A glycine, lacking any side chain, left a bare patch on one helix of the binding site, with nonpolar residues beside it and a run of acidic ones further along. The target was a DUF3788 family protein from Myxococcota, possibly a single domain of it, and the binder was an antibody Fv.

Target sequence: MNAEHPDAVWREAFTQLRATLGQEGWTVYRSRNGVKARWRWLSVGLKHKPTRDGAPPWRARLRDGFPRYLVTETRADEPLAALGPVIEEARDVARFCDGRLGLVANPSKSWLGHRVWQAVRPVKRRK

Starting design: VH: EVQLQESGPSLVKPSQTLSLTCSVTGDSVSKGRGSWIRKFPGNKLEYMGYIFLFGFTDYHPSLKSRISITRDTSKNQYYLQLNSVTTEDTATYYCARTREGYWGQGTSVTVSS VL: DIVLTQSPATLSVTPGDSVSLSCRASQSVTFTLHWYQQKSHESPRLLIKYATQLESGIPSRFSGSGSGTDFTLSINSVETEDFGMYFCQQGYDTPYTFGGGTKLEIK

The two are predicted to dock like this:
């Protein structure tokens, strides 16, 4: 990774998101302040967010239902090391959702909200 | 700090079911991926499968017909069940949180009559 | 299944030498390639994750490089504690797979 060329860093992250999630139906795009991928109501994003307390500056997130629900977050000193765990979680969650879409009451709002409801109630309940 | 420890029998007869337990401290088994990996004589490693969000699993295709990975969040344990074992299942079995780099010490299982 | 081929199978060196261990994948694993060390009677120890990221607590003499199909683990100035087995592992596609290993031994 060439730290002296910010565009090269973002280009590599974009390329790797396309090579992974992009091959599995996610739309990958560059935003002004990051790189993102979307699949249905899920989103993955990578940003450079240094903190004053010295936490690792590369931040990757998996979100469910727009930015209201953070599923997982990883920080790392290198962009791909932050993205890796989030991509793995995103693939796991997408595979789970894809095999169970008929059980999600409102996938356009939040899959995790429906999952929590199902974990505490029988599947046969009308809701 | 997350710690994992395997327990179960060290000797199993062919055709029986191998059942192993992984006890976890320092983090919940409801998070992340709980994985089972085994090491055969001759230093070959096999990623047997994992359990993750909502109890969904992913298994090695060669094991899919006889493997079961489960967990109990109240006891904070992962479980491995391998049915119809043969001598070729003789290995050291590890549970792991591979994303975080945490591994159990491993448990040696011999399958013989 | 993605096959990982490690070479050489055995690498005999004197402490202080610098070495490189190779892992080649049968198809692209992107950057999702990890390196482990395993000494006799111990559990695997994660060294490098996602091809290049040094794991916390691992000495800086270890480094990783590569992407796609060709990956290298480098050890700068081998120490006596470094002898043992080294495995690469791909986490890109299930079933996840390990390489056959490289044994690093004292000359």

All structures were predicted, and every verdict on binding came from scoring those modelled interfaces rather than from measurement. The prefixes H: and L: mark the binder's heavy and light chains, numbered sequentially rather than by an antibody scheme. Unprefixed residues belong to the target.

## Variant 1

H:Phe52Met changed a CDR-H2 residue that lay against Asp92. The variant ranked better than the starting design and became the running best. Methionine kept that contact, and nearby H:Phe54 gained one with Val93. A flexible side chain may have let the loop settle more comfortably against the helix.

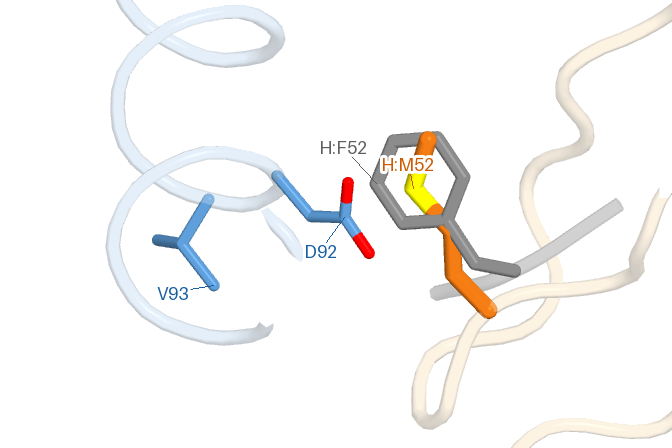
H:Phe52Met near Asp92 and Val93, with the old side chain gray, the new one orange and target residues blue. Only one of the repeated predictions is pictured each time, with dashes for its possible hydrogen bonds; the discussion ignores those that don't recur across predictions.

## Variant 2

L:Gln53Ala shortened a CDR-L2 side chain that rested on Ala81. It was superior by the score and was carried forward. Alanine only grazed Glu78 and Ala81, while H:Tyr50 made a hydrogen bond to Arg95. The local contacts did not explain the gain, though glutamine was evidently dispensable.

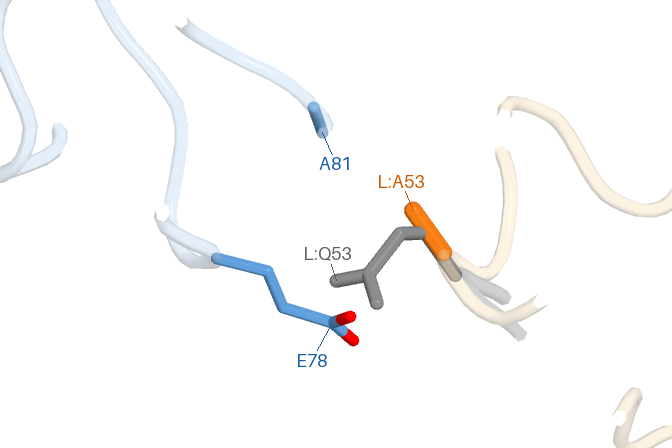
L:Gln53Ala beside Glu78 and Ala81.

## Variant 3

L:Asp93Glu lengthened a CDR-L3 acid that paired with Arg91 and sat near the like-charged Glu24. The ranking was essentially unchanged, and the running best stood. Glutamate retained both the attraction and the unfavorable neighbor, suggesting that length mattered little here. Elsewhere, H:Arg99 lost its salt bridge to Asp92.

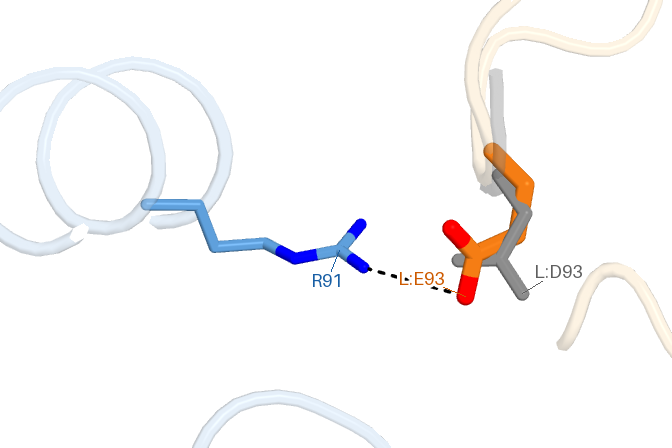
L:Asp93Glu with Arg91.

## Variant 4

L:Phe31Asn replaced a CDR-L1 ring that nestled among Gln16, Leu80, Gly84 and Ile87. The mutation was expected to reduce affinity greatly and was discarded. Asparagine hydrogen-bonded to Gln16 but gave up the packing, and L:Tyr50 no longer lay against Glu88. A small polar group probably could not replace the nonpolar surface that the ring had buried between the helices.

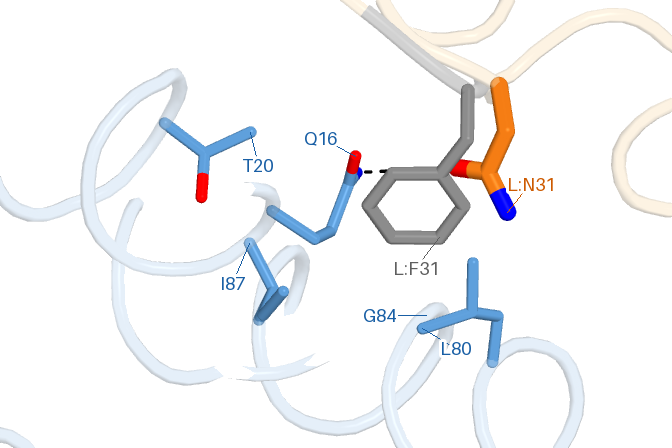
L:Phe31Asn among Gln16, Thr20, Leu80, Gly84 and Ile87.

## Variant 5

H:Phe56Leu, H:Arg99Ser and L:Tyr92Phe were introduced together. H:Phe56 had touched Phe96 and Arg100, and H:Arg99, in CDR-H3, had formed salt bridges with Glu88, Glu89 and Asp92. L:Tyr92 had contacted Thr20 and Arg91. The score hardly moved, so the mutations were not kept.

Leucine still reached Phe96, and L:Phe92 retained Thr20 and a hydrogen bond from its own backbone to Arg91. Serine merely brushed Glu88. The lost salt bridges may have been worth little because water competes for exposed charges, although the other mutations could have masked a cost.

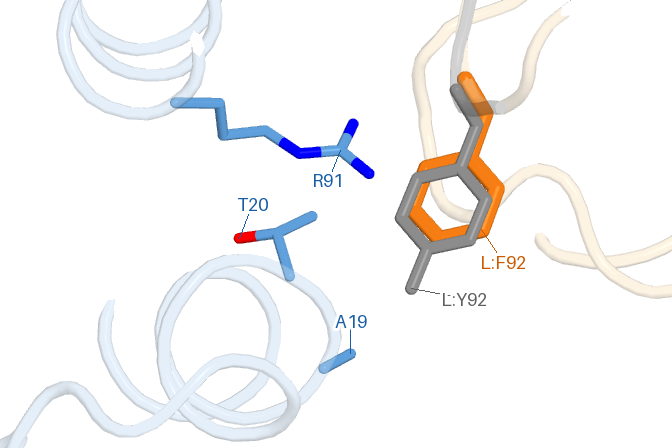
L:Tyr92Phe near Ala19, Thr20 and Arg91.

## Variant 6

This variant combined H:Phe54Leu, H:Arg99Lys and L:Phe31Trp. The original residues had engaged, respectively, Val93 and Phe96, the acids Glu88, Glu89 and Asp92, and the hollow around Gly84. It ranked far worse and was dropped.

Leucine touched Val93 and Leu112 but not Phe96, while lysine paired with Glu88 and contacted Pro85. Tryptophan reached Thr20 and hydrogen-bonded to the Leu80 backbone, but lost Gly84. The larger ring may have fitted poorly, though no single mutation could be blamed.

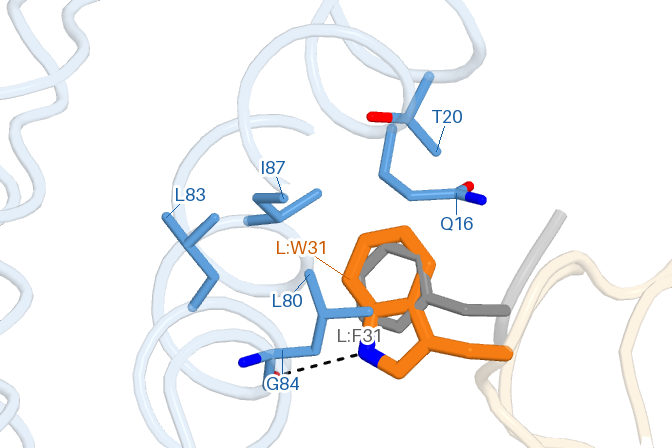
L:Phe31Trp among Gln16, Thr20, Leu80, Leu83, Gly84 and Ile87.

## Variant 7

L:Phe31Tyr added a hydroxyl to the ring lodged against Gln16, Leu80, Gly84 and Ile87. The result was inferior by the score, leaving the running best in place. Tyrosine hydrogen-bonded to the backbone of Leu80 and Gly84 but lost Ile87. As with asparagine and tryptophan, new hydrogen bonding came with a poorer ranking, suggesting that this hollow rewarded a close nonpolar fit.

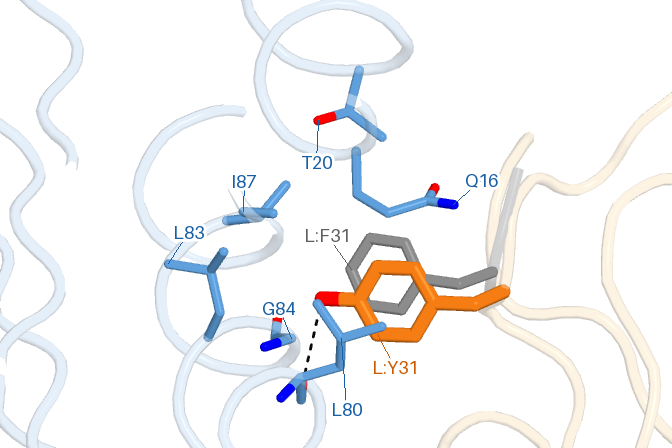
L:Phe31Tyr among Gln16, Thr20, Leu80, Leu83, Gly84 and Ile87.

## Variant 8

H:Arg33Gln was accompanied by L:Thr52Ile and L:Leu54Arg. H:Arg33, in CDR-H1, had paired with Asp92 while lying near the positive Arg95. In CDR-L2, L:Thr52 had hydrogen-bonded to the loop residue Glu78, which L:Leu54 only skimmed. Predicted affinity stayed about level, and the variant was not adopted.

Neither H:Gln33 nor L:Arg54 made a lasting contact, and isoleucine scarcely reached Glu78, against which L:Ala53 now packed. Relief of repulsion from Arg95 may have offset the lost salt bridge.

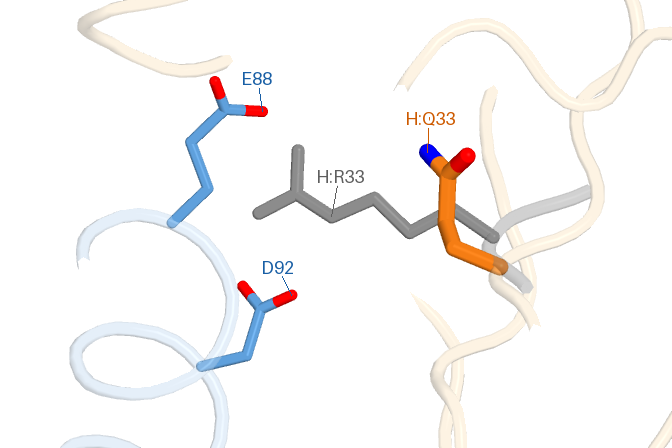
H:Arg33Gln near Glu88 and Asp92.

## Variant 9

H:Leu53Tyr, L:Tyr50Thr and L:Tyr92Arg altered residues across the interface. H:Leu53 had leaned on Glu89, and L:Tyr92 on Thr20 and Arg91. L:Tyr50 had covered Ala81, Gly84 and Pro85 and reached Glu88 with both packing and a hydrogen bond. A large reduction in affinity was predicted, and the set was rejected.

H:Tyr53 contacted Tyr69 and Val71 instead, and threonine retained only Gly84. L:Arg92 paired with Glu24 but brought positive charge close to Arg91. Uncovering the helix face was a plausible cause, as was that repulsion, but their effects were not separated.

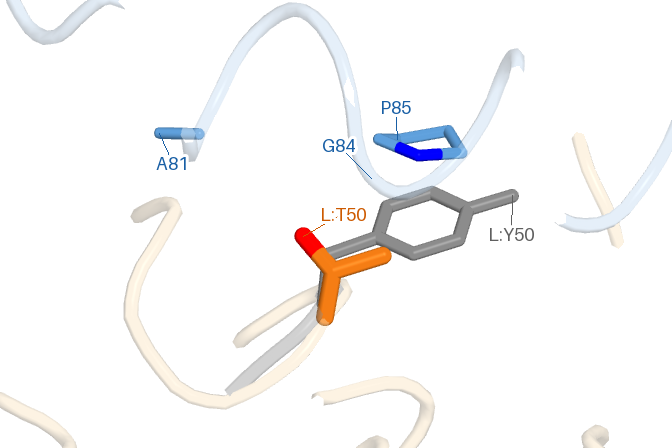
L:Tyr50Thr near Ala81, Gly84 and Pro85, with the old binder laid onto the new pose.

## Variant 10

H:Arg33Glu, L:Thr52Ser and L:Leu54Asp revisited the salt bridge to Asp92, the hydrogen bond to Glu78 and the glancing contact with Glu78, respectively. The variant was markedly inferior by the score and was set aside.

The binder shifted on the target, and H:Tyr50 and H:Asp58 both lost their bonds to Arg95. H:Glu33 found no stable partner, while serine and aspartate stayed at the fringe of Glu78. Since other replacements at these positions had been tolerated in variant 8, the added negative charges near target acids were the likely problem.

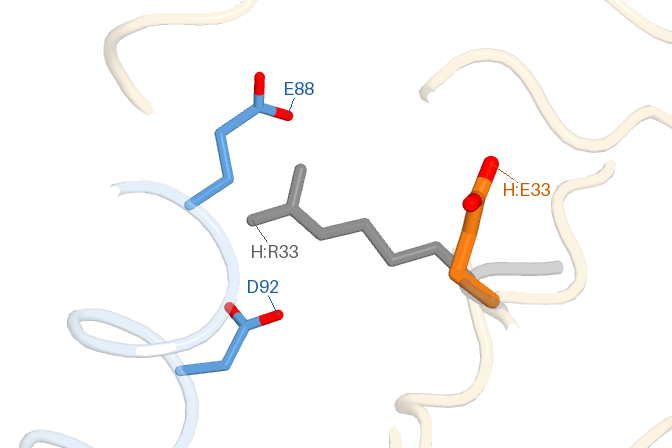
H:Arg33Glu near Glu88 and Asp92.

## Variant 11

H:Leu53Pro replaced the CDR-H2 residue resting on Glu89. It ranked alongside the running best without displacing it. Proline had little contact with Glu89, so the leucine's packing probably contributed little.

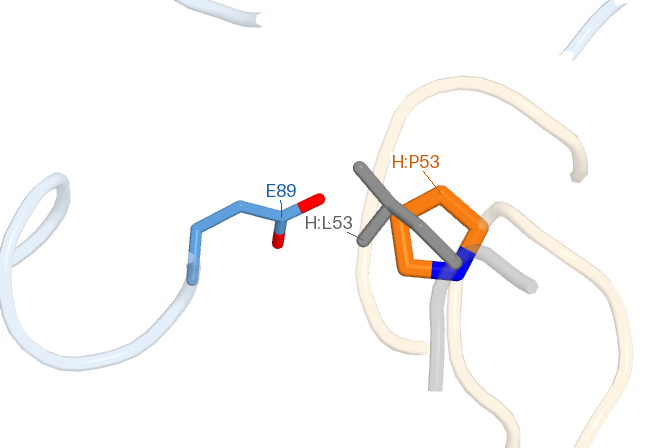
H:Leu53Pro beside Glu89.

## Variant 12

H:Gly32Asn, H:Met52Ile and L:Tyr96Phe were made together. Of the original residues, only H:Met52 had a consistent partner, Asp92. No real change in affinity was expected, and the running best was retained. Isoleucine preserved that packing, the other new residues stayed out of steady contact, and H:Leu53 lost Glu89. Either aliphatic side chain appeared adequate at H:52.

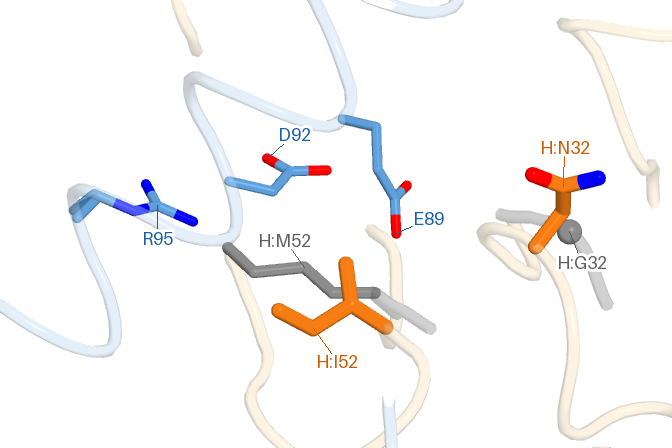
H:Met52Ile and H:Gly32Asn near Glu89, Asp92 and Arg95.

## Variant 13

H:Thr98Arg was combined with L:Thr30Leu and L:Thr32Phe in CDR-L1. H:Thr98 had made no regular contact, L:Thr30 had touched Ala19 and Thr20, and L:Thr32 had only just reached Glu88. The combination was expected to enhance affinity and became the running best.

L:Phe32 spread over Thr20, Gly84, Ile87 and Glu88, taking over Ile87 from L:Phe31. Leucine kept Ala19, and H:Arg98 remained without a partner. H:Arg99 gained a hydrogen bond to the Pro85 backbone but lost Asp92, and H:Tyr50 lost Arg95. The added ring between the helices was the likeliest source of the gain, although it was never tested alone.

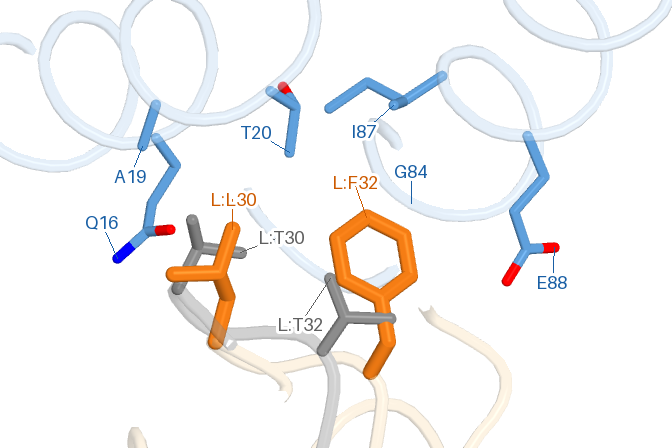
L:Thr32Phe and L:Thr30Leu among Gln16, Ala19, Thr20, Gly84, Ile87 and Glu88.

## Variant 14

H:Phe56Leu was joined by L:Phe31Leu and L:Ala53Ile. H:Phe56 had lain on Phe96, L:Phe31 on Gln16, Leu80 and Gly84, and L:Ala53 at the edge of Glu78 and Ala81. This variant ranked much worse and was not kept.

H:Leu56 retained Phe96 and isoleucine packed against Ala81, but L:Leu31 held only Gln16. L:Phe32 also lost Gly84, L:Tyr50 lost Ala81, and L:Thr52 lost its bond to Glu78. H:Phe56Leu had been tolerated within variant 5, which pointed toward the light chain, where an underfilled hollow or crowding by isoleucine could have been responsible.

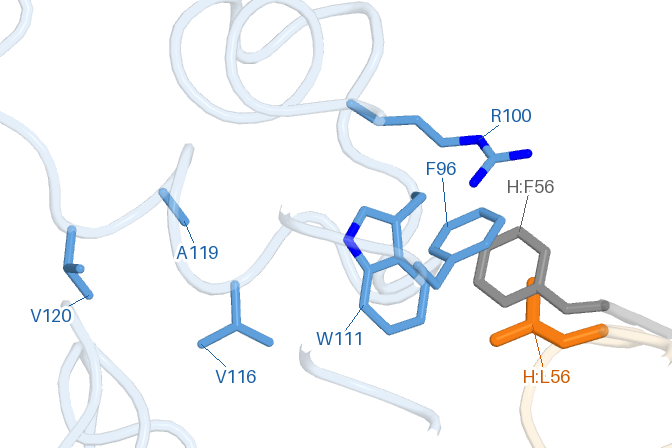
H:Phe56Leu near Phe96, Arg100, Trp111, Val116, Ala119 and Val120.

## The best design and the target's preferences

Variant 13 was the best overall, carrying H:Phe52Met, H:Thr98Arg, L:Thr30Leu, L:Thr32Phe and L:Gln53Ala. It ranked far better than the starting design, and its interface was predicted with confidence.

Final design: VH: EVQLQESGPSLVKPSQTLSLTCSVTGDSVSKGRGSWIRKFPGNKLEYMGYIMLFGFTDYHPSLKSRISITRDTSKNQYYLQLNSVTTEDTATYYCARRREGYWGQGTSVTVSS VL: DIVLTQSPATLSVTPGDSVSLSCRASQSVLFFLHWYQQKSHESPRLLIKYATALESGIPSRFSGSGSGTDFTLSINSVETEDFGMYFCQQGYDTPYTFGGGTKLEIK

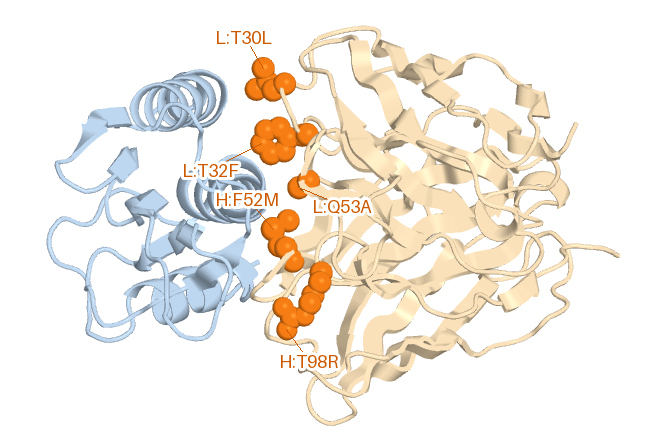
The whole final complex, with the target pale blue, the binder pale orange and side chains that differ from the start as orange spheres.

The predictions favored aromatic rings around Gly84: phenylalanine at L:31 against Gln16 and Leu80, phenylalanine at L:32 against Thr20 and Ile87, and tyrosine at L:50 across Ala81, Pro85 and Glu88. Evidence was firmest for L:31, where every variant with a replacement ranked worse, including single mutations. Methionine at H:52 and alanine at L:53 were also favored, while nonpolar residues at H:54 and H:56 covered Val116 and Phe96.

Arginines at H:33 and H:99 complemented Asp92, Glu88 and Glu89, and an acid at L:93 complemented Arg91, although each arginine could be lost in a combined variant without a net penalty. The predictions argued against trading the packing around Gly84 for hydrogen bonds or smaller side chains and, less directly, against placing acids opposite Asp92 or Glu78.